# Nanobody swaps against a Verrucomicrobiota tetratricopeptide repeat protein

Target, a tetratricopeptide repeat protein from Verrucomicrobiota: MTEDELQNLIEDATADYALGETDSALAKLTRASSTAPQSFEAWHALAEVNFSIRQLDAALAAGDRAHALRPTDLFINTTLSRIWMERGDKARAEHYGAQAKIQSWKEQLQNPPEPDARASI

Starting nanobody, numbered sequentially: EVQLQASGGGLVQAGGSLRLSCAASGRTDRILAMAWFRQAPGKEREFVTAIFPRDGVTSYTDSVKGRFTISRDNAKNTVYLEMNSLKPEDTAVYYCATMNHPRLTLWKSAEGYNYWGQGTQVTVSS

In silico complex, binder last:
């Protein structure tokens, strides 16, 4: 799978999800992650969609794969924190939440956020 | 890195029209979605509309359906917001944003968007 084909598949899955076509989005993201297992974006998207439908085991499996590719990524640590909170494991949720907070502080020191870009926090 | 430049705001009477534009530059080959948000004084930033560039899928918040239209220029990474039948309640700073990371479940939330334009003021007088 070329990089362009991978990107197209992830974009198509994003549009499917926005339309409420969750099964189609999952099928595309499963194919993306299986044929391009080094894709952080494919694994992270797969984790997000599985989490949204409360498939917590599948969400963790995909999330752990994305986390292994980029262990300090702000977004995957936030995603894993949310998944563990929903599973009722507060200690693990706080662990990943703390890692996301540390990374957020590092990024603000390097690239201070625009006030309007961060309004929700 | 993506840079976004929003423009086209202004003062208009109720029932009038405006056209906003948002030009994206930089690393634009990984844009999953482009959206408009707005923020009225004293309120949280709220979702208005999004377009998913590859598929052309669009979505609108209920209060603007039938009055606002999002579109994009196929040759440029520019999106437009045509705003018709404007109401005083539409008064806000309008921001464009791009989703470049897979935050699919947050596509109606400001948290789902990675890069933001500076916003453009729209004022609708009665």
């Amino acid at each position: 799978m070329t990089e362009d084909e991978l990107q197209n598949l992830i974009e198509d899955a994003t549009a499917d999800y926005a339309l409420g076509e969750t099964d189609s989005a999952l099928a595309k993201l499963t194919r993306a992650s299986s044929t391009a297992p080094q894709s952080f974006e494919a694994w992270h998207a797969l984790a997000e969609v599985n989490f949204s439908i409360r498939q917590l085991d599948a969400a963790l499996a995909a999330g752990d794969r994305a986390h292994a590719l980029r262990p300090t990524d702000l977004f995957i640590n936030t995603t894993l924190s949310r998944i563990w909170m929903e599973r009722g494991d507060k200690a693990r949720a706080e662990h990943y939440g703390a890692q996301a907070k540390i990374q957020s502080w590092k990024e603000q020191l390097q690239n201070p956020p625009e006030p309007d870009a961060r309004a929700s926090i | 890195e993506v840079q976004l430049q929003a423009s086209g705001g202004g003062l208009v009477q109720a029932g009038g029209s405006l056209r906003l534009s948002c030009a994206a530059s930089g690393r634009t080959d990984r844009i999953l979605a482009m959206a408009w948000f707005r923020q009225a004084p004293g309120k949280e930033r709220e979702f208005v509309t999004a377009i998913f560039p590859r598929d052309g899928v669009t979505s609108y918040t209920d209060s603007v359906k039938g009055r606002f239209t999002i579109s994009r220029d196929n040759a440029k990474n520019t999106v437009y917001l045509e705003m018709n039948s404007l109401k005083p309640e539409d008064t806000a700073v309008y921001y464009c944003a791009t989703m470049n990371h897979p935050r699919l479940t947050l596509w109606k939330s400001a948290e789902g968007y990675n890069y933001w334009g500076q916003g453009t003021q729209v004022t609708v007088s009665s």

All structures and binding effects here were computed, not measured.

## I to A at position 31, R to Q at position 54

Predicted affinity was far lower with I to A at position 31 and R to Q at position 54 than for the starting nanobody, which remained the template. In CDR2, R54 had hydrogen-bonded to target N8 and formed a salt bridge with D12, whereas I31 in CDR1 only grazed the target. Glutamine cannot form a salt bridge, but without a reliable pose neither swap could be singled out.

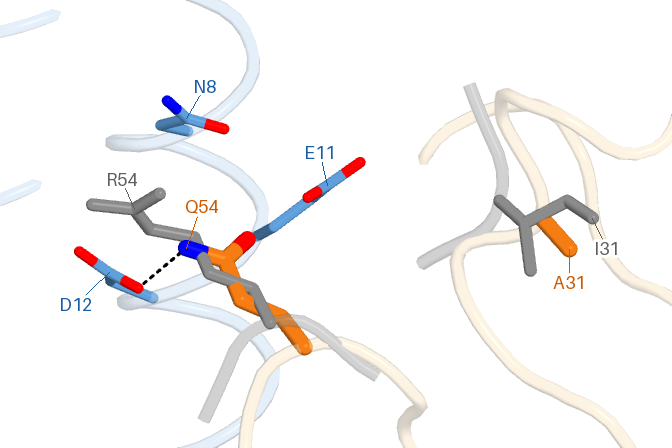
Swaps at 31 and 54 near target N8, E11 and D12, with old side chains gray, new ones orange and target residues blue. These views use one predicted model apiece and draw its polar contacts as dashes; the discussion ignores those that don't recur across predictions.

## L to Y at position 104

Swapping L to Y at position 104 gave higher predicted affinity. This CDR3 leucine had rested against target T14, Y17 and V49. Tyrosine kept those contacts, reached L29, A45 and E48, and hydrogen-bonded to T14. The larger ring probably filled the space between helices better, with its hydroxyl suited to a polar partner. This candidate became the template.

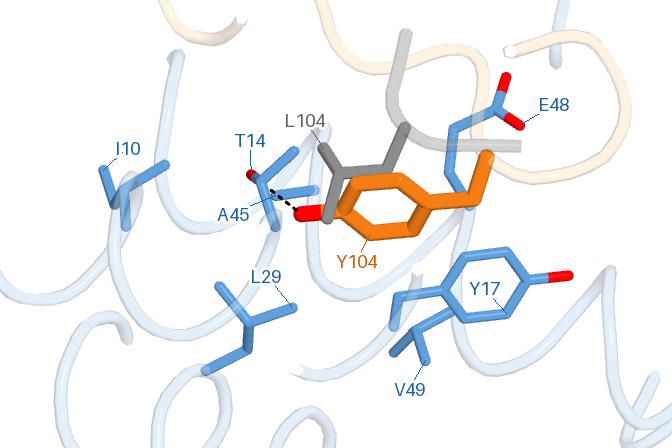
L to Y at position 104, among target T14, Y17, L29, A45, E48 and V49.

## R to Y at position 30, Y to F at position 104

Combining R to Y at position 30 with Y to F at position 104 left predicted affinity much lower. The first swap removed the charge that paired CDR1 with target E3 and E41; the second removed the hydroxyl available to T14. Either loss could have mattered, and no trustworthy complex emerged.

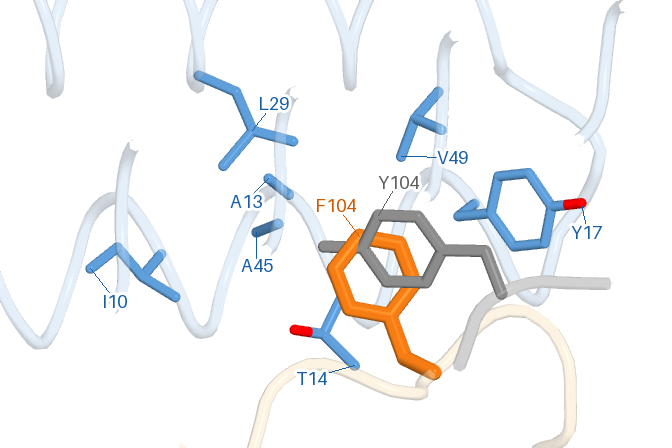
Y to F at position 104, near target T14, Y17 and V49.

## R to S at position 30, R to K at position 54

With R to S at position 30 and R to K at position 54, predicted affinity was far lower, and the binding mode was uncertain. Serine could not replace the salt bridges to target E3 and E41. Lysine kept the charge that had faced D12, though it offers fewer hydrogen-bonding geometries than arginine.

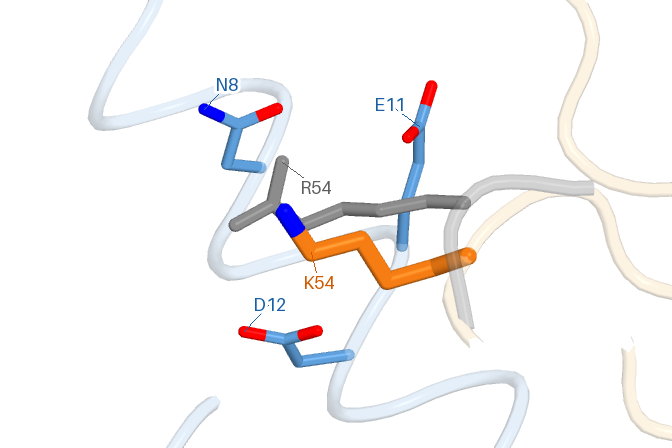
R to K at position 54, beside target N8, E11 and D12.

## F to I at position 52, V to P at position 57

Much lower predicted affinity followed F to I at position 52 and V to P at position 57. These CDR2 residues had covered a largely nonpolar stretch of target helix, F52 over T14, A15 and A18, and V57 over A15 and L19. Losing the ring or constraining the backbone may have spoiled that fit, but the candidate could not be placed reliably.

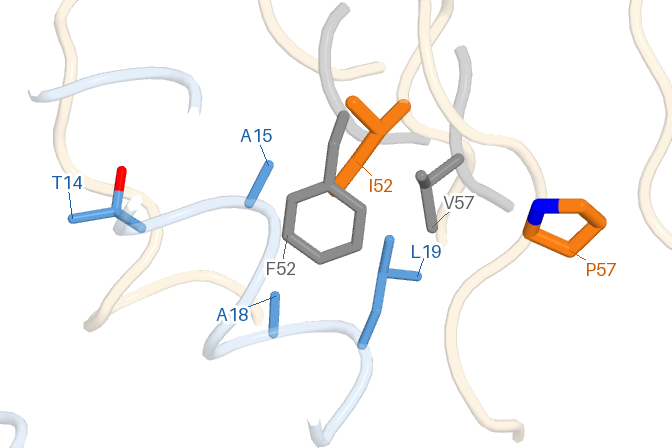
Swaps at 52 and 57, facing target T14, A15, A18 and L19.

## V to T at position 57

On its own, V to T at position 57 made predicted affinity far lower. Threonine still touched target L19 but lost A15. It nearly matches valine in shape, so a hydroxyl was probably unwelcome against this nonpolar patch.

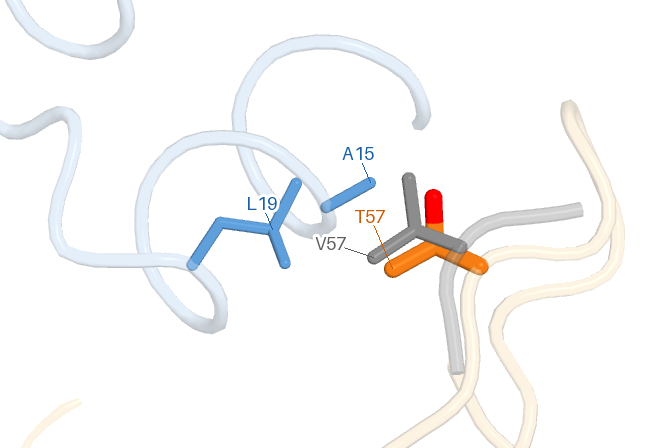
V to T at position 57, with target A15 and L19.

## D to N at position 29, I to V at position 31

The candidate carrying D to N at position 29 and I to V at position 31 had much lower predicted affinity. Both original residues only brushed target Q7 and E11; afterward N29 had no persistent contact and V31 grazed E11. Binder R54 also lost its hydrogen bond to N8, but these small changes hardly explained so large a drop.

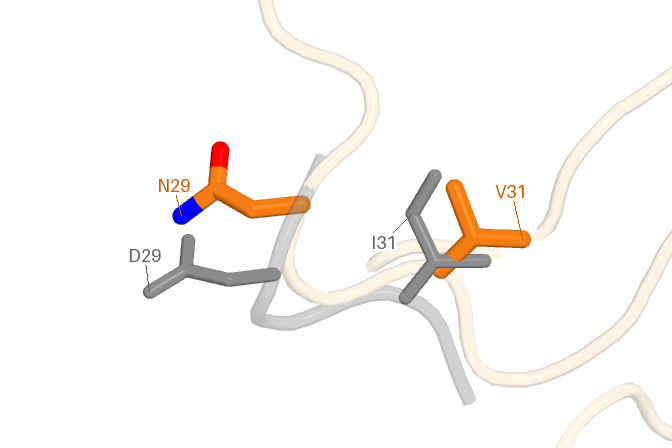
Swaps at 29 and 31, with no target residue close enough to draw.

## D to G at position 29

For D to G at position 29, predicted affinity was again far lower. Glycine made no lasting contact, and the nanobody shifted: its R30 left target E41 for Q7, N8 and E11, and its P102 came off H44 and A45. The aspartate may have helped shape CDR1 rather than gripping the target.

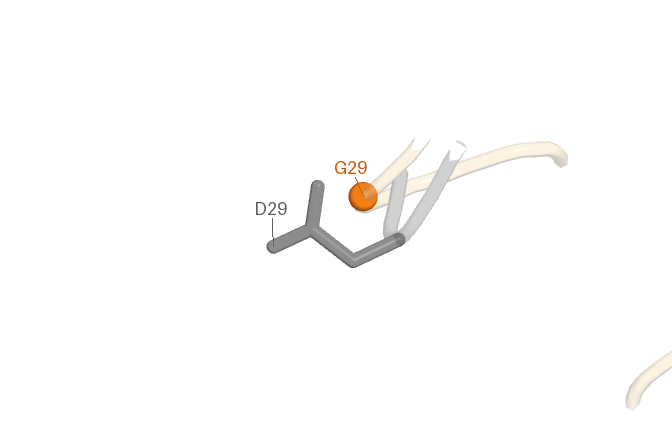
D to G at position 29, with the old binder overlaid on the new pose and no target residue near enough to show.

## V to L at position 57

Changing V to L at position 57 gave much lower predicted affinity and no dependable pose. Leucine is nonpolar too, but longer and unbranched at the beta carbon. Taken with the threonine result, this suggested that target A15 and L19 needed both valine's shape and its hydrophobicity.

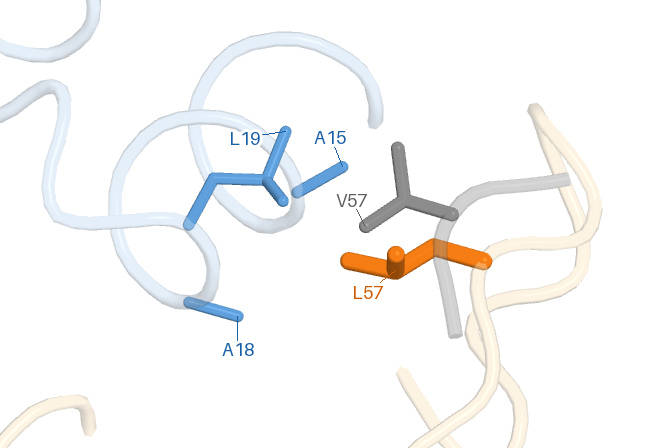
V to L at position 57, near target A15, A18 and L19.

## H to Q at position 101, R to N at position 103

Predicted affinity was higher with H to Q at position 101 and R to N at position 103, both in CDR3. Glutamine kept histidine's contact with target F75 and added a hydrogen bond to D73. Arginine had sat near the positively charged target R82, while neutral asparagine lay against F75. Binder Y104 and T105 also gained hydrogen bonds to E48. Better polar pairing and less repulsion were both plausible, and the swaps were carried forward together.

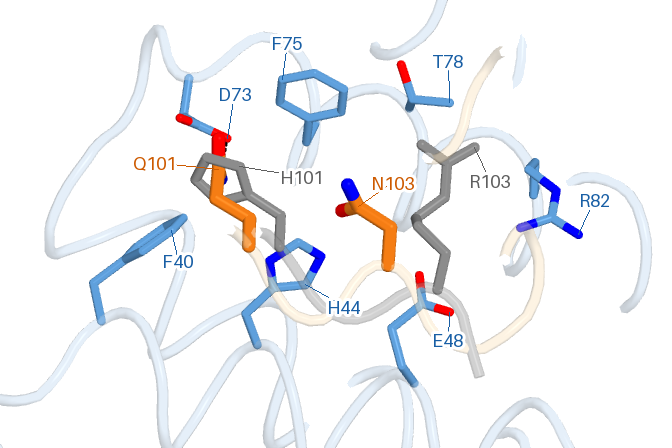
Swaps at 101 and 103, near target E48, D73, F75 and R82.

## L to P at position 32

Introducing L to P at position 32 made predicted affinity far lower. Proline still touched target E11, as leucine had, but the pose moved, taking binder Q101 off D73 and F75, and P102 off H44. A constrained CDR1 backbone may thus have disturbed CDR3's seating.

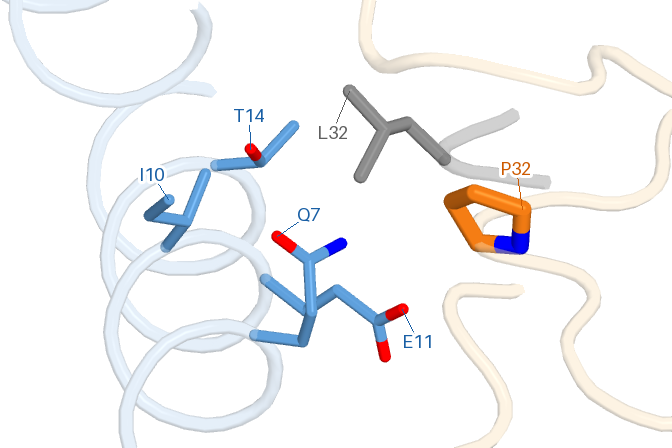
L to P at position 32, beside target I10 and E11.

## P to M at position 102

After P to M at position 102, predicted affinity was much lower. Proline had sat against target H44 and A45; methionine kept A45 but traded H44 for I10 and T14, while binder T105 lost F51. The extra reach perhaps failed to compensate for proline's hold on the loop's shape.

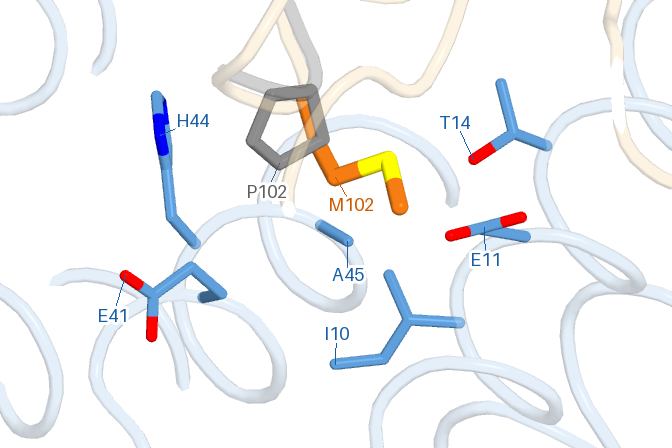
P to M at position 102, with target I10, T14, H44 and A45.

## F to Y at position 52, N to T at position 103

Together, F to Y at position 52 and N to T at position 103 yielded higher predicted affinity. Both positions kept their target partners, T14 and A18 for the ring and F75 for 103. Nearby, binder L32 gained I10, P53 gained E11, and R54 exchanged its hydrogen bond to N8 for one to the D12 backbone. The benefit may have come from this resettling, and could not be assigned to either swap. Both entered the template.

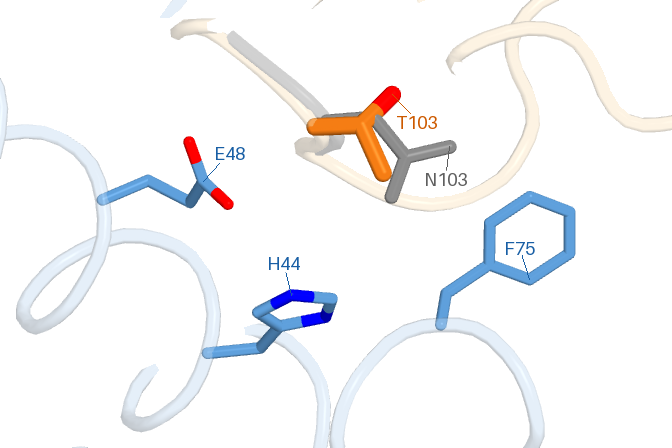
N to T at position 103, near target H44, E48 and F75.

## Y to V at position 52, E to G at position 111

Pairing Y to V at position 52 with E to G at position 111 gave far lower predicted affinity, with no convincing placement. Valine removed the ring covering target T14 and A18. E111 had scarcely reached F75, though glycine could have loosened CDR3.

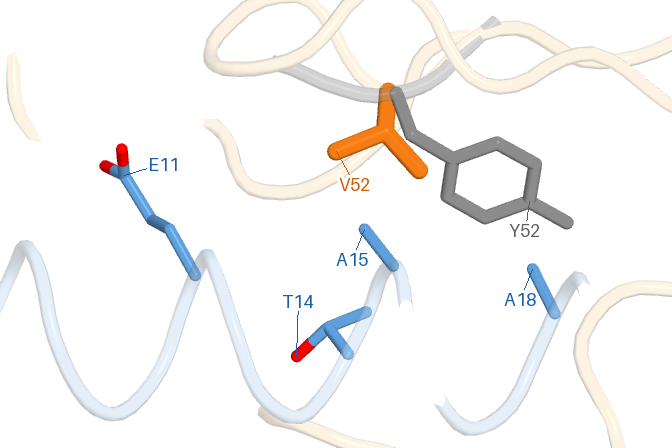
Y to V at position 52, overlaid on the earlier pose near target T14 and A18.

## R to V at position 54, L to Y at position 106

R to V at position 54 plus L to Y at position 106 resulted in much lower predicted affinity. In the template, R54 bonded to the target's D12 backbone and formed a salt bridge with D16, neither possible for valine's side chain. Tyrosine added bulk where L106 had leaned on target R82. The pose was too uncertain to separate these effects.

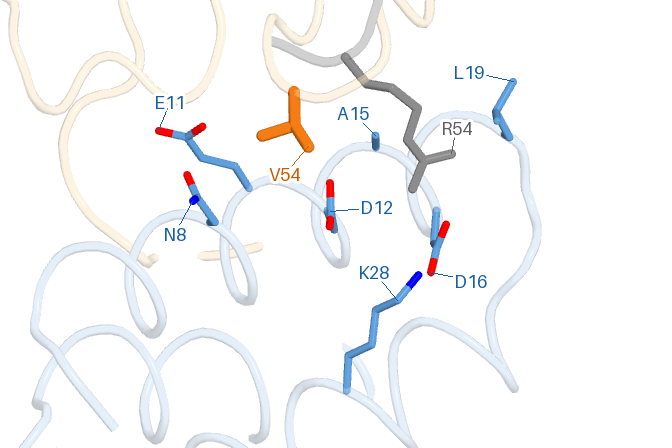
R to V at position 54, overlaid on the earlier pose near target D12, A15, D16 and K28.

## P to D at position 102

With P to D at position 102, predicted affinity was far lower and the complex poorly defined. Aspartate replaced a compact ring against target H44 and A45 with a charge. Like methionine, it gave up proline's backbone constraint, a plausible shared cause.

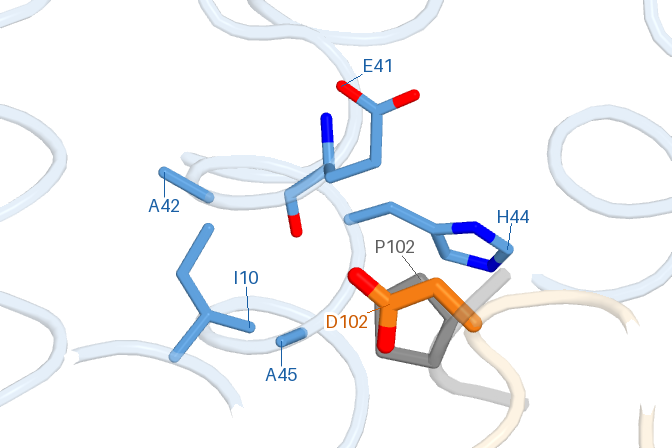
P to D at position 102, near target E41, H44 and A45.

## The best design and what the target favored

The best design carried Y52, Q101, T103 and Y104, and its predicted affinity was far higher than the starting nanobody's, with a confidently modelled interface.

Its sequence: EVQLQASGGGLVQAGGSLRLSCAASGRTDRILAMAWFRQAPGKEREFVTAIYPRDGVTSYTDSVKGRFTISRDNAKNTVYLEMNSLKPEDTAVYYCATMNQPTYTLWKSAEGYNYWGQGTQVTVSS

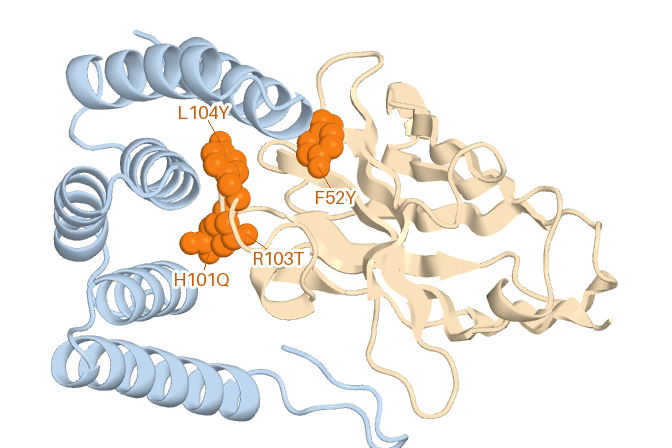
The final complex, with the target pale blue, the binder pale orange and changed side chains as orange spheres.

In CDR3, the predictions favored tyrosine at 104, filling the space by target Y17, A45 and V49 while hydrogen-bonding to T14. Around it they favored proline at 102 and neutral polar side chains: Q101 toward D73, T103 against F75, and T105 bonding to E48 and R82.

In CDR2, they favored valine at 57 over target A15 and L19. An aromatic ring at 52 over T14 and A18 and arginine at 54 toward D12 and D16 also looked useful, although those positions were only changed alongside others.

The predictions argued against a polar or longer side chain at 57, replacing P102, glycine at 29 and proline at 32, and more tentatively against a positive charge at 103 near target R82.